# Fitting a Minibinder to a Kurthia zopfii Regulator

The target is a post-transcriptional regulator from Kurthia zopfii, or possibly one domain of it.

Target sequence: MVNFESLFREVHSVLQMKTKDFENQGVRNITEETVWQYLLEKKWKDHDEEDLRMYKIVSDIFSLSKDQIVVYQQQGKVIDDAPIIELNADEIAALLEE

Its binding site is mostly helical and faces two helices of an 83-residue minibinder.

Starting binder: SKEELDELEELIEALTKLVIKIVIAINKILEKILRRAERRGGASPELRRMVQEIIQAMQEDAIAILEELEKIDKAVRRRRRRQ

A model of the two together, with the target as the first chain:
């Protein structure tokens, strides 16, 4: 399964830029994971992985509006059992260090 | 031929990566401009607004380019099915 983790790494800089843009527009508590989860859940949920090309991913990141992400945060979807692997700030920083 | 279609798909991916690189590079230049202004006593509201407008316009242009790449990719896929 190739896959969304690989795609995340390819577009990480665009996500960083978009997240910072949202912060500058006043969106509170916005993270790259929030933006990514919104897209997985609202835009790409029903997409076949083969159809999901990089141009579509990047276009959807750029097209995301402040209003869409704010509504998503208010619905609490970010905390919806994103279990994971509860990475703390140090672990996240290690993943982001290059 | 199938080889030509494969080359077009590779070009579409490469062009997408180029769009990313250009957008990120321009964004870094704009951040540098704002940071330099902060060191000199603070960026004016007008400078901040202009930078935000450039960022927004850049994103809109990138979307338009990526939508054209999508049209090309769909045409390539249609031709593969006929071959």

On the target, V14, M17, M54, Y55, V58 and F62 form a hydrophobic surface, bordered by charged residues such as K18, D21 and R53. Every structure and binding effect here comes from computation rather than measurement. Each step changes binder residues in the best design so far.

## Step 1

Q: Binder N27 rests on target M17, while binder I55 has no lasting contact. What does N27F+I55S do?

A: It is predicted to boost binding, and both changes are kept. F27 lies across target M17, K20 and D21, and S55 hydrogen-bonds to D21. Binder E31 also gains a hydrogen bond to target N24. Broader packing and added polar pairing may both contribute.

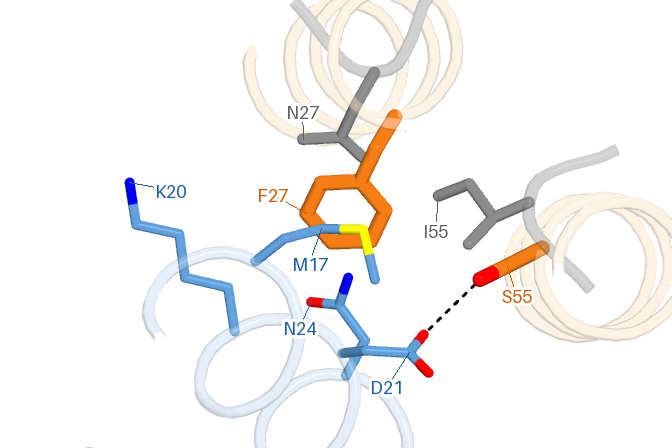
N27F+I55S, with old side chains gray, new ones orange, and target M17, K20, D21 and N24 blue. The close-ups each come from a single predicted structure, whose polar contacts are dashed; the discussion ignores those that don't recur across predictions.

## Step 2

Q: Binder I20 touches target V14 and V58, and binder V23 touches target M17 and F62. How does I20L+V23K fare?

A: Predicted affinity decreases. L20 loses target V58 and K23 loses target M17. Leucine's branching may fit less well, and lysine brings charge into hydrophobic surroundings.

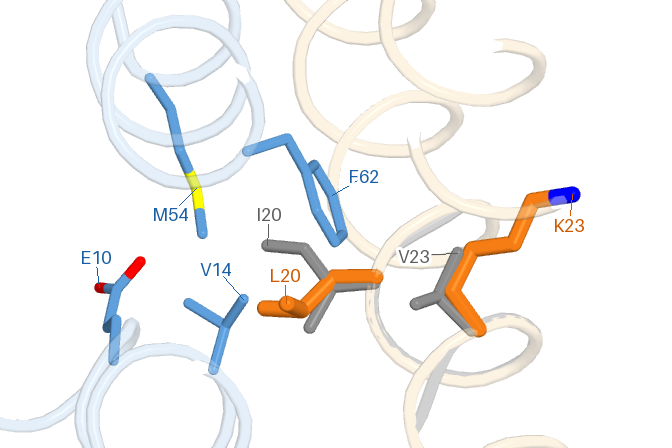
I20L+V23K near target V14, M54 and F62, with the old binder overlaid on the new pose.

## Step 3

Q: Binder V23, F27 and Q59 surround target M17, while binder I24 meets target S13 and V14. What about V23L+I24L+F27W+Q59N?

A: This is a far poorer predicted binder. L24 reaches target M17, but L23 loses it, and W27 leaves target K20 and D21. N59 lacks glutamine's hydrogen bonds to target K18 and D21. The resized side chains probably disrupt a closely fitted cluster.

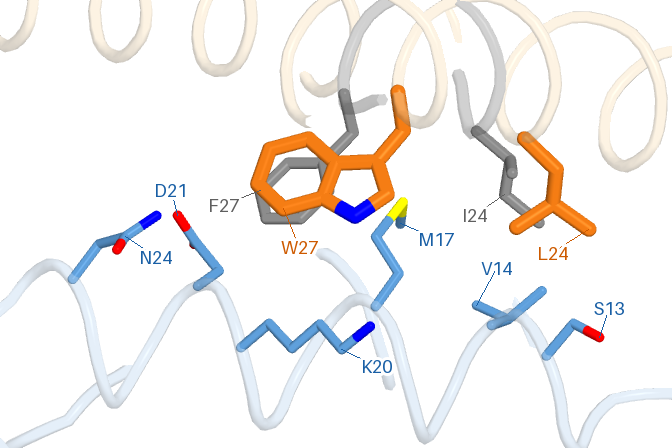
F27W+I24L beside target S13, V14, M17, K20 and D21.

## Step 4

Q: Binder I20 sits against target V14 and V58, and binder E31 bonds to target N24. What follows from I20Y+E31K?

A: Predicted binding is about the same, so neither change is kept. Y20 adds target F62 to its contacts, while K31 only grazes target N24. Gains and losses may cancel.

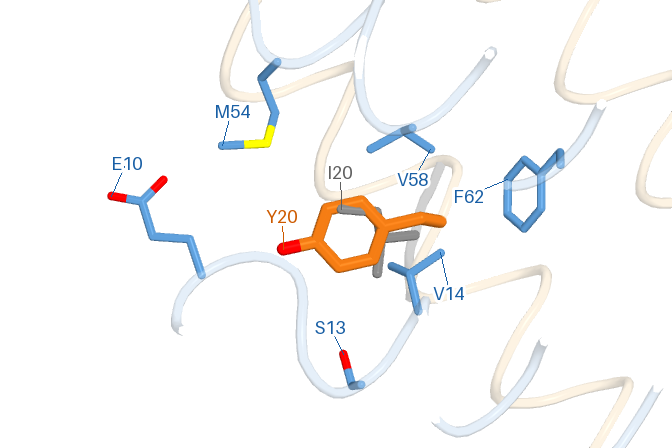
I20Y among target E10, V14, V58 and F62.

## Step 5

Q: Binder E13 lies near target E10, and binder K17 touches target M54. Binder R77 pairs with target D51 beside target R53, while binder R79 has no stable partner. What does E13L+K17Y+R77Q+R79L do?

A: Predicted affinity increases, and all four changes carry forward. L13 settles on target M54, Y17 hydrogen-bonds to target E10, Q77 brushes target R53, and L79 remains unengaged. Relieving like-charge repulsion near E10 and R53 plausibly outweighs the lost salt bridge, though no change is tested alone.

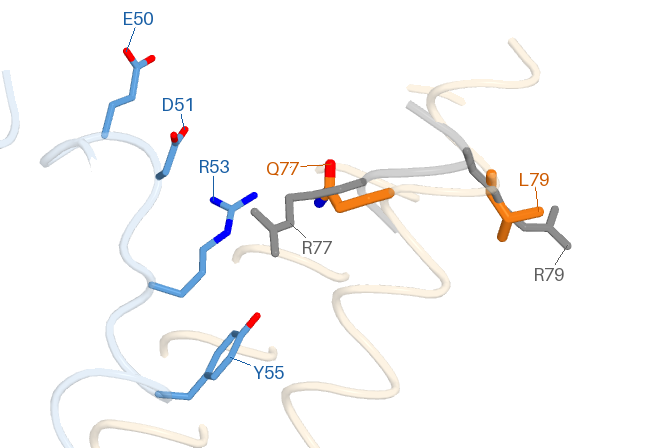
R77Q+R79L with target E50, D51, R53 and Y55.

## Step 6

Q: Binder Q59 hydrogen-bonds to target K18 and D21. Binder D73 forms a salt bridge with target R53 and a hydrogen bond with target Y55. How does Q59E+D73F turn out?

A: It is computed to be strongly unfavorable, with no reliable binding arrangement. Glutamate may repel target D21, and phenylalanine cannot supply aspartate's polar bonds.

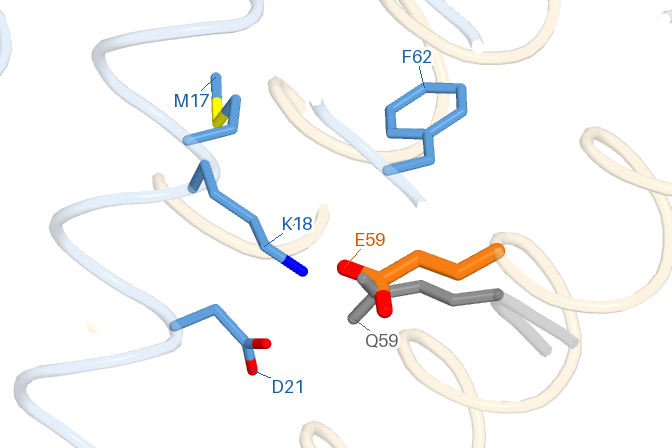
Q59E with target M17, K18, D21 and F62.

## Step 7

Q: Binder I24 touches target S13 and V14, binder A62 meets target F62, and binder E70 and D73 flank target Y55. What comes of I24Y+A62V+E70A+D73Y?

A: Predicted affinity decreases sharply, and the binder's placement becomes uncertain. Added bulk may crowd the interface, while losing D73 removes a charge partner for target R53.

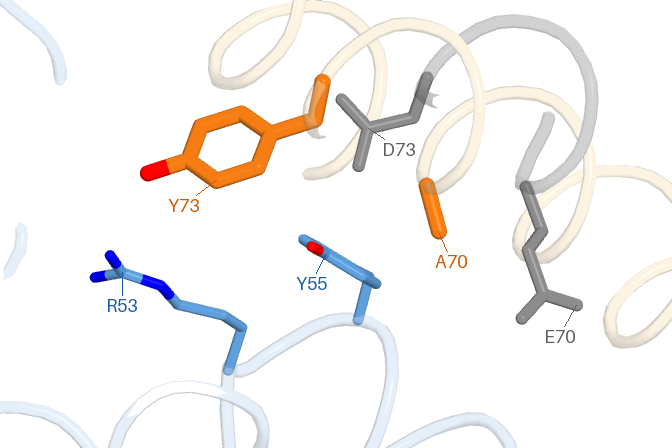
D73Y+E70A beside target R53 and Y55.

## Step 8

Q: Binder F27 covers target M17, K20 and D21, and binder E70 leans on target Y55. What is the effect of F27I+E70I?

A: The pair is predicted to diminish binding greatly, leaving no dependable model of the contacts. Isoleucine branches close to the backbone and may lack the reach of either original residue.

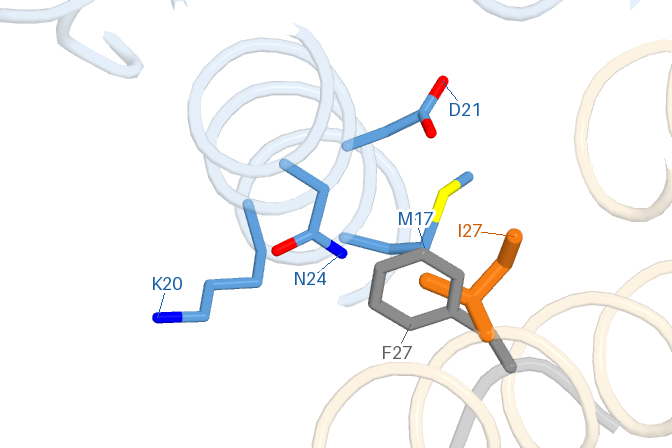
F27I with target M17, K20, D21 and N24.

## Step 9

Q: Binder F27 spans target M17, K20 and D21, while binder L66 nestles among target Y55, V58, S59 and F62. What does F27L+L66Q bring?

A: It gives a much poorer predicted binder. L27 retains only target M17, and Q66 loses target F62. Reduced coverage and a polar amide in a hydrophobic hollow are likely costs.

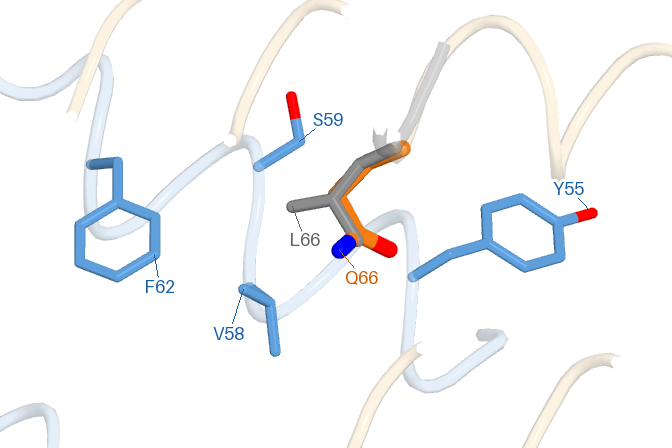
L66Q among target Y55, V58, S59 and F62.

## Step 10

Q: Binder T16, D73 and Q77 face the target stretch from R53 to Y55, and binder E31 bonds to target N24. What about T16S+E31T+D73E+Q77H?

A: The set is computed to be unfavorable. T31 and E73 preserve the bonds to target N24 and R53, respectively, and H77 has no lasting partner. S16 hydrogen-bonds to target Y55, but binder positions 12, 16 and 73 stop packing against that ring, which may explain the decline.

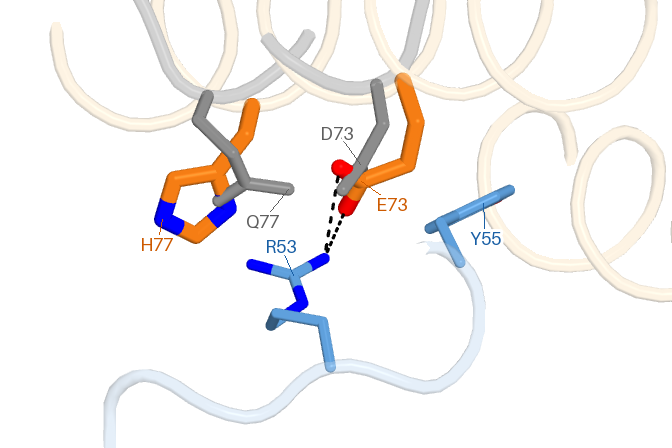
D73E+Q77H near target R53 and Y55, with the old binder overlaid on the new pose.

## Step 11

Q: Binder E9 grazes target R53, binder E31 bonds to target N24, and binder L66 and D73 press on target Y55. How does E9R+E31Q+L66E+D73M fare?

A: Predicted affinity decreases steeply, and no trustworthy pose emerges. E66 would bury a charge, while target R53 would lose its acidic partner and gain a positive neighbor.

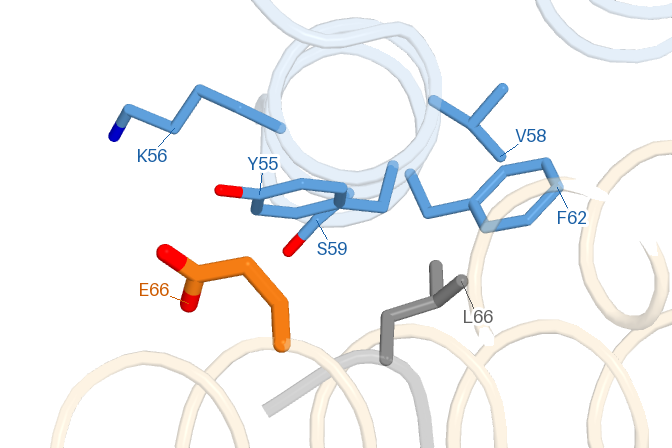
L66E with target Y55, V58, S59 and F62.

## Step 12

Q: Binder K32 has no regular contact, while binder Q52 bonds to the backbone of target N24 and touches target Q25. What does K32R+Q52N do?

A: It is computed to be roughly neutral and is not adopted. N52 makes the same contacts and R32 stays unengaged, suggesting that a shorter amide suffices at this edge.

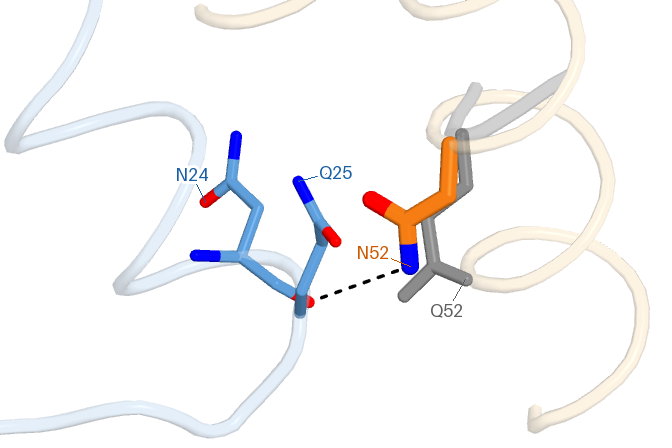
Q52N beside target N24 and Q25.

## Step 13

Q: Binder I63 touches target F62 and S63, and binder L66 fills the adjoining hollow by target V58. What happens with I63M+L66E?

A: It is predicted to diminish binding severely, and the binder cannot be placed with confidence. The cost of stripping water from glutamate is again a plausible cause, although methionine may contribute.

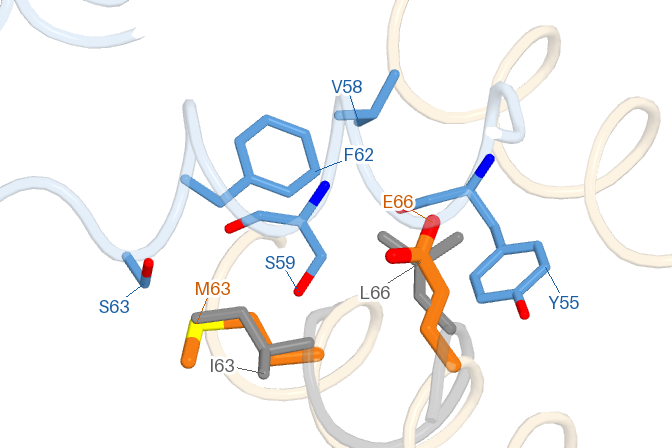
L66E+I63M with target Y55, V58, S59, F62 and S63.

## Step 14

Q: Binder I20 meets target V14 and V58, binder F27 and Q59 share target M17 and D21, and binder Q52 touches target Q25. Where does I20Y+F27D+Q52R+Q59P lead?

A: It yields a far poorer predicted binder. Y20 bonds to the backbone of target E10 and D27 pairs with target K20, but R52 disengages and P59 only skims target F62. Proline cannot make glutamine's hydrogen bonds and may also distort the helix.

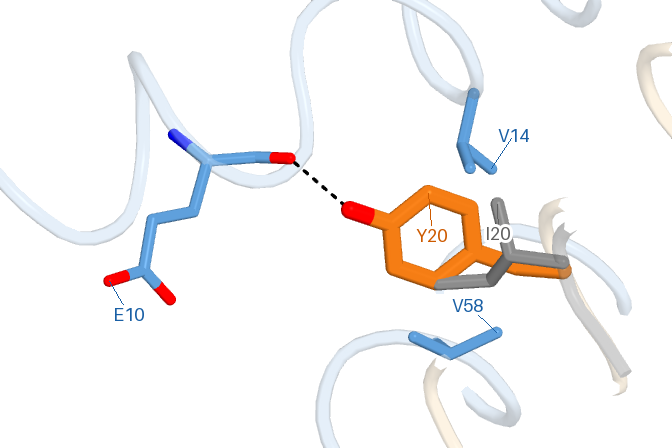
I20Y near target E10, V14 and V58, with the old binder overlaid on the new pose.

## Step 15

Q: Binder T16 touches target M54 and Y55, and binder I63 touches target F62 and S63. Binder Y17 and E31 bond to target E10 and N24, respectively. What about T16R+Y17F+E31Y+I63M?

A: The combination is computed to be highly unfavorable, and the binder shifts position. R16 bonds to target Y55, F17 loses contact, Y31 moves onto target Q16 and M17, and M63 meets target S59 and F62. Arginine may be too large for threonine's place, though the shift obscures individual effects.

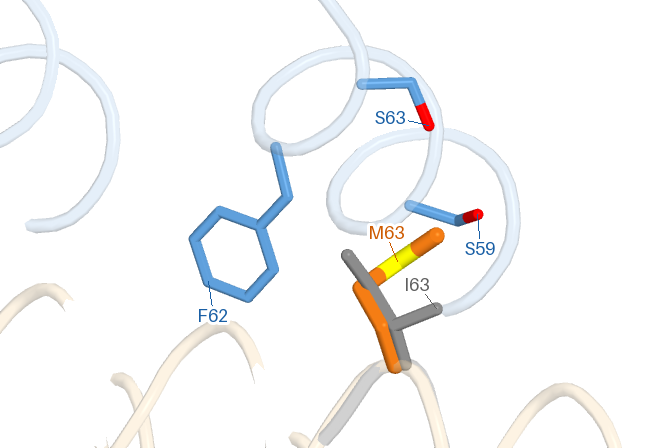
I63M near target S59, F62 and S63, with the old binder overlaid on the new pose.

## Step 16

Q: Binder L13 rests on target M54, binder V23 and Q59 share target M17 and F62, and binder E31 bonds to target N24. What results from L13T+V23A+E31D+Q59L?

A: Predicted affinity decreases. D31 gains a salt bridge to target K20, but T13 leaves target M54, and A23 and L59 keep only target F62. Thinner packing and the loss of glutamine's hydrogen bonds probably outweigh the new pairing.

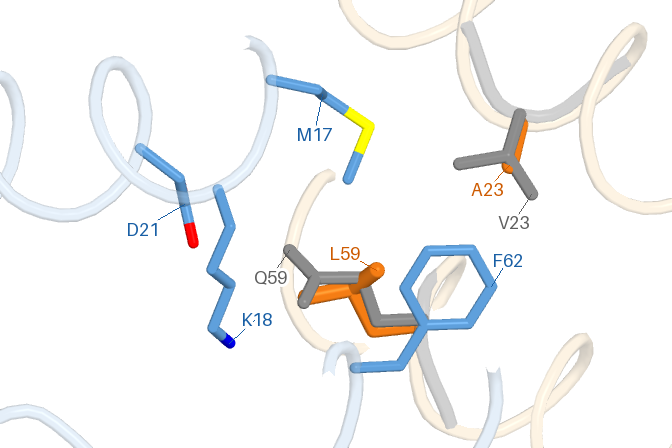
Q59L+V23A with target M17, K18, D21 and F62.

## Step 17

Q: Binder T16 lies against target M54 and Y55, and binder Q77 brushes target R53. How does T16V+Q77V fare?

A: Predicted affinity is essentially unchanged, and the best design so far stands. Both valines keep their predecessors' contacts. Valine resembles threonine in shape, so shape may matter more than the hydroxyl at binder position 16.

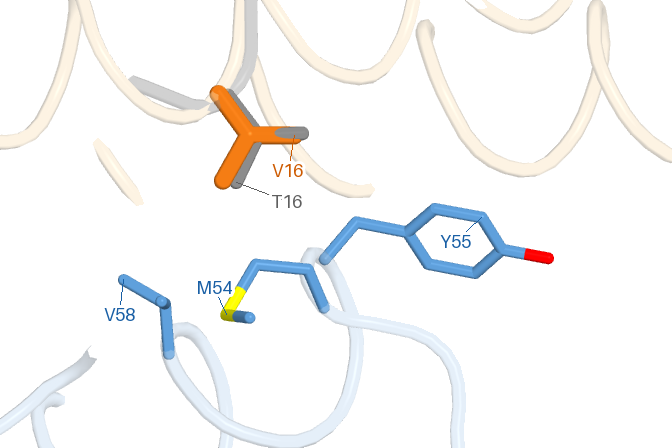
T16V beside target M54, Y55 and V58.

## Step 18

Q: Binder A62 and I63 both lie against target F62. What does A62Y+I63N do?

A: It is predicted to diminish binding greatly, with no reliable complex to inspect. Tyrosine may overfill alanine's space, while asparagine offers a polar group to an aromatic surface.

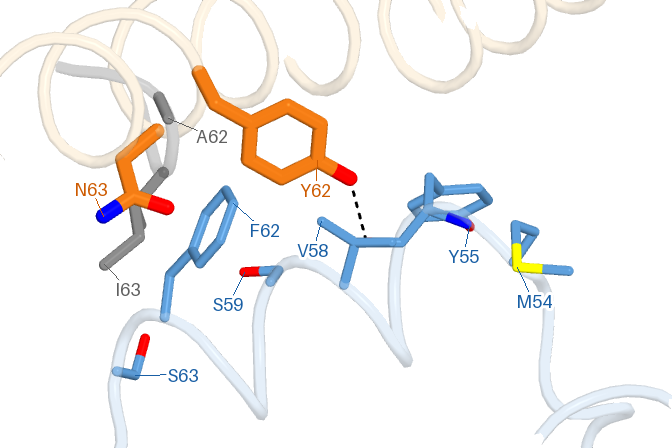
A62Y+I63N with target V58, S59, F62 and S63.

## What this target wants

The best design overall comes from step 5 and carries E13L+K17Y+N27F+I55S+R77Q+R79L. It is a far better predicted binder than the start, with a confidently modelled interface.

Final binder: SKEELDELEELILALTYLVIKIVIAIFKILEKILRRAERRGGASPELRRMVQEISQAMQEDAIAILEELEKIDKAVQRLRRRQ

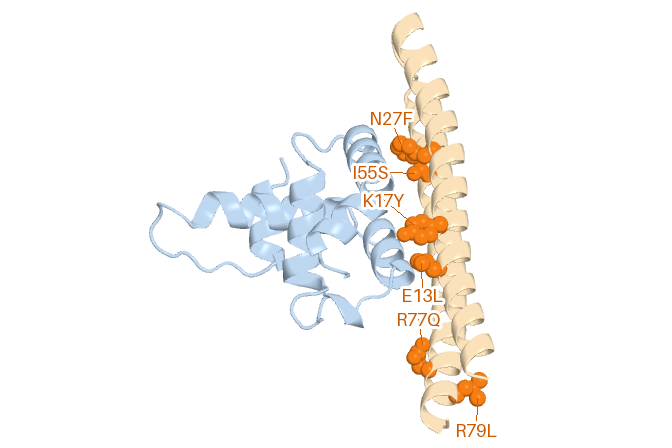
The final complex, with the target pale blue, the binder pale orange, and side chains that differ from the start as orange spheres.

The predictions favor a closely fitted hydrophobic center. Binder I20, V23, I24, I63 and L66 cover the surface around target V14, M17, V58 and F62, with a small alanine at binder position 62 and a phenylalanine at 27. Near target M54 and Y55, they favor binder I12 and L13, plus a compact threonine or valine at 16.

Around that center, they favor matched polar partners: binder Y17 for target E10, binder S55 and Q59 for target D21, and binder D73 for target R53 and Y55. Either glutamine or asparagine serves at binder position 52.

Because every step combines changes, these preferences remain inferences. They argue against polar or charged residues at binder position 66, much greater bulk at 16 or 62, replacing F27, Q59 or D73, and placing like charges near target E10 or R53.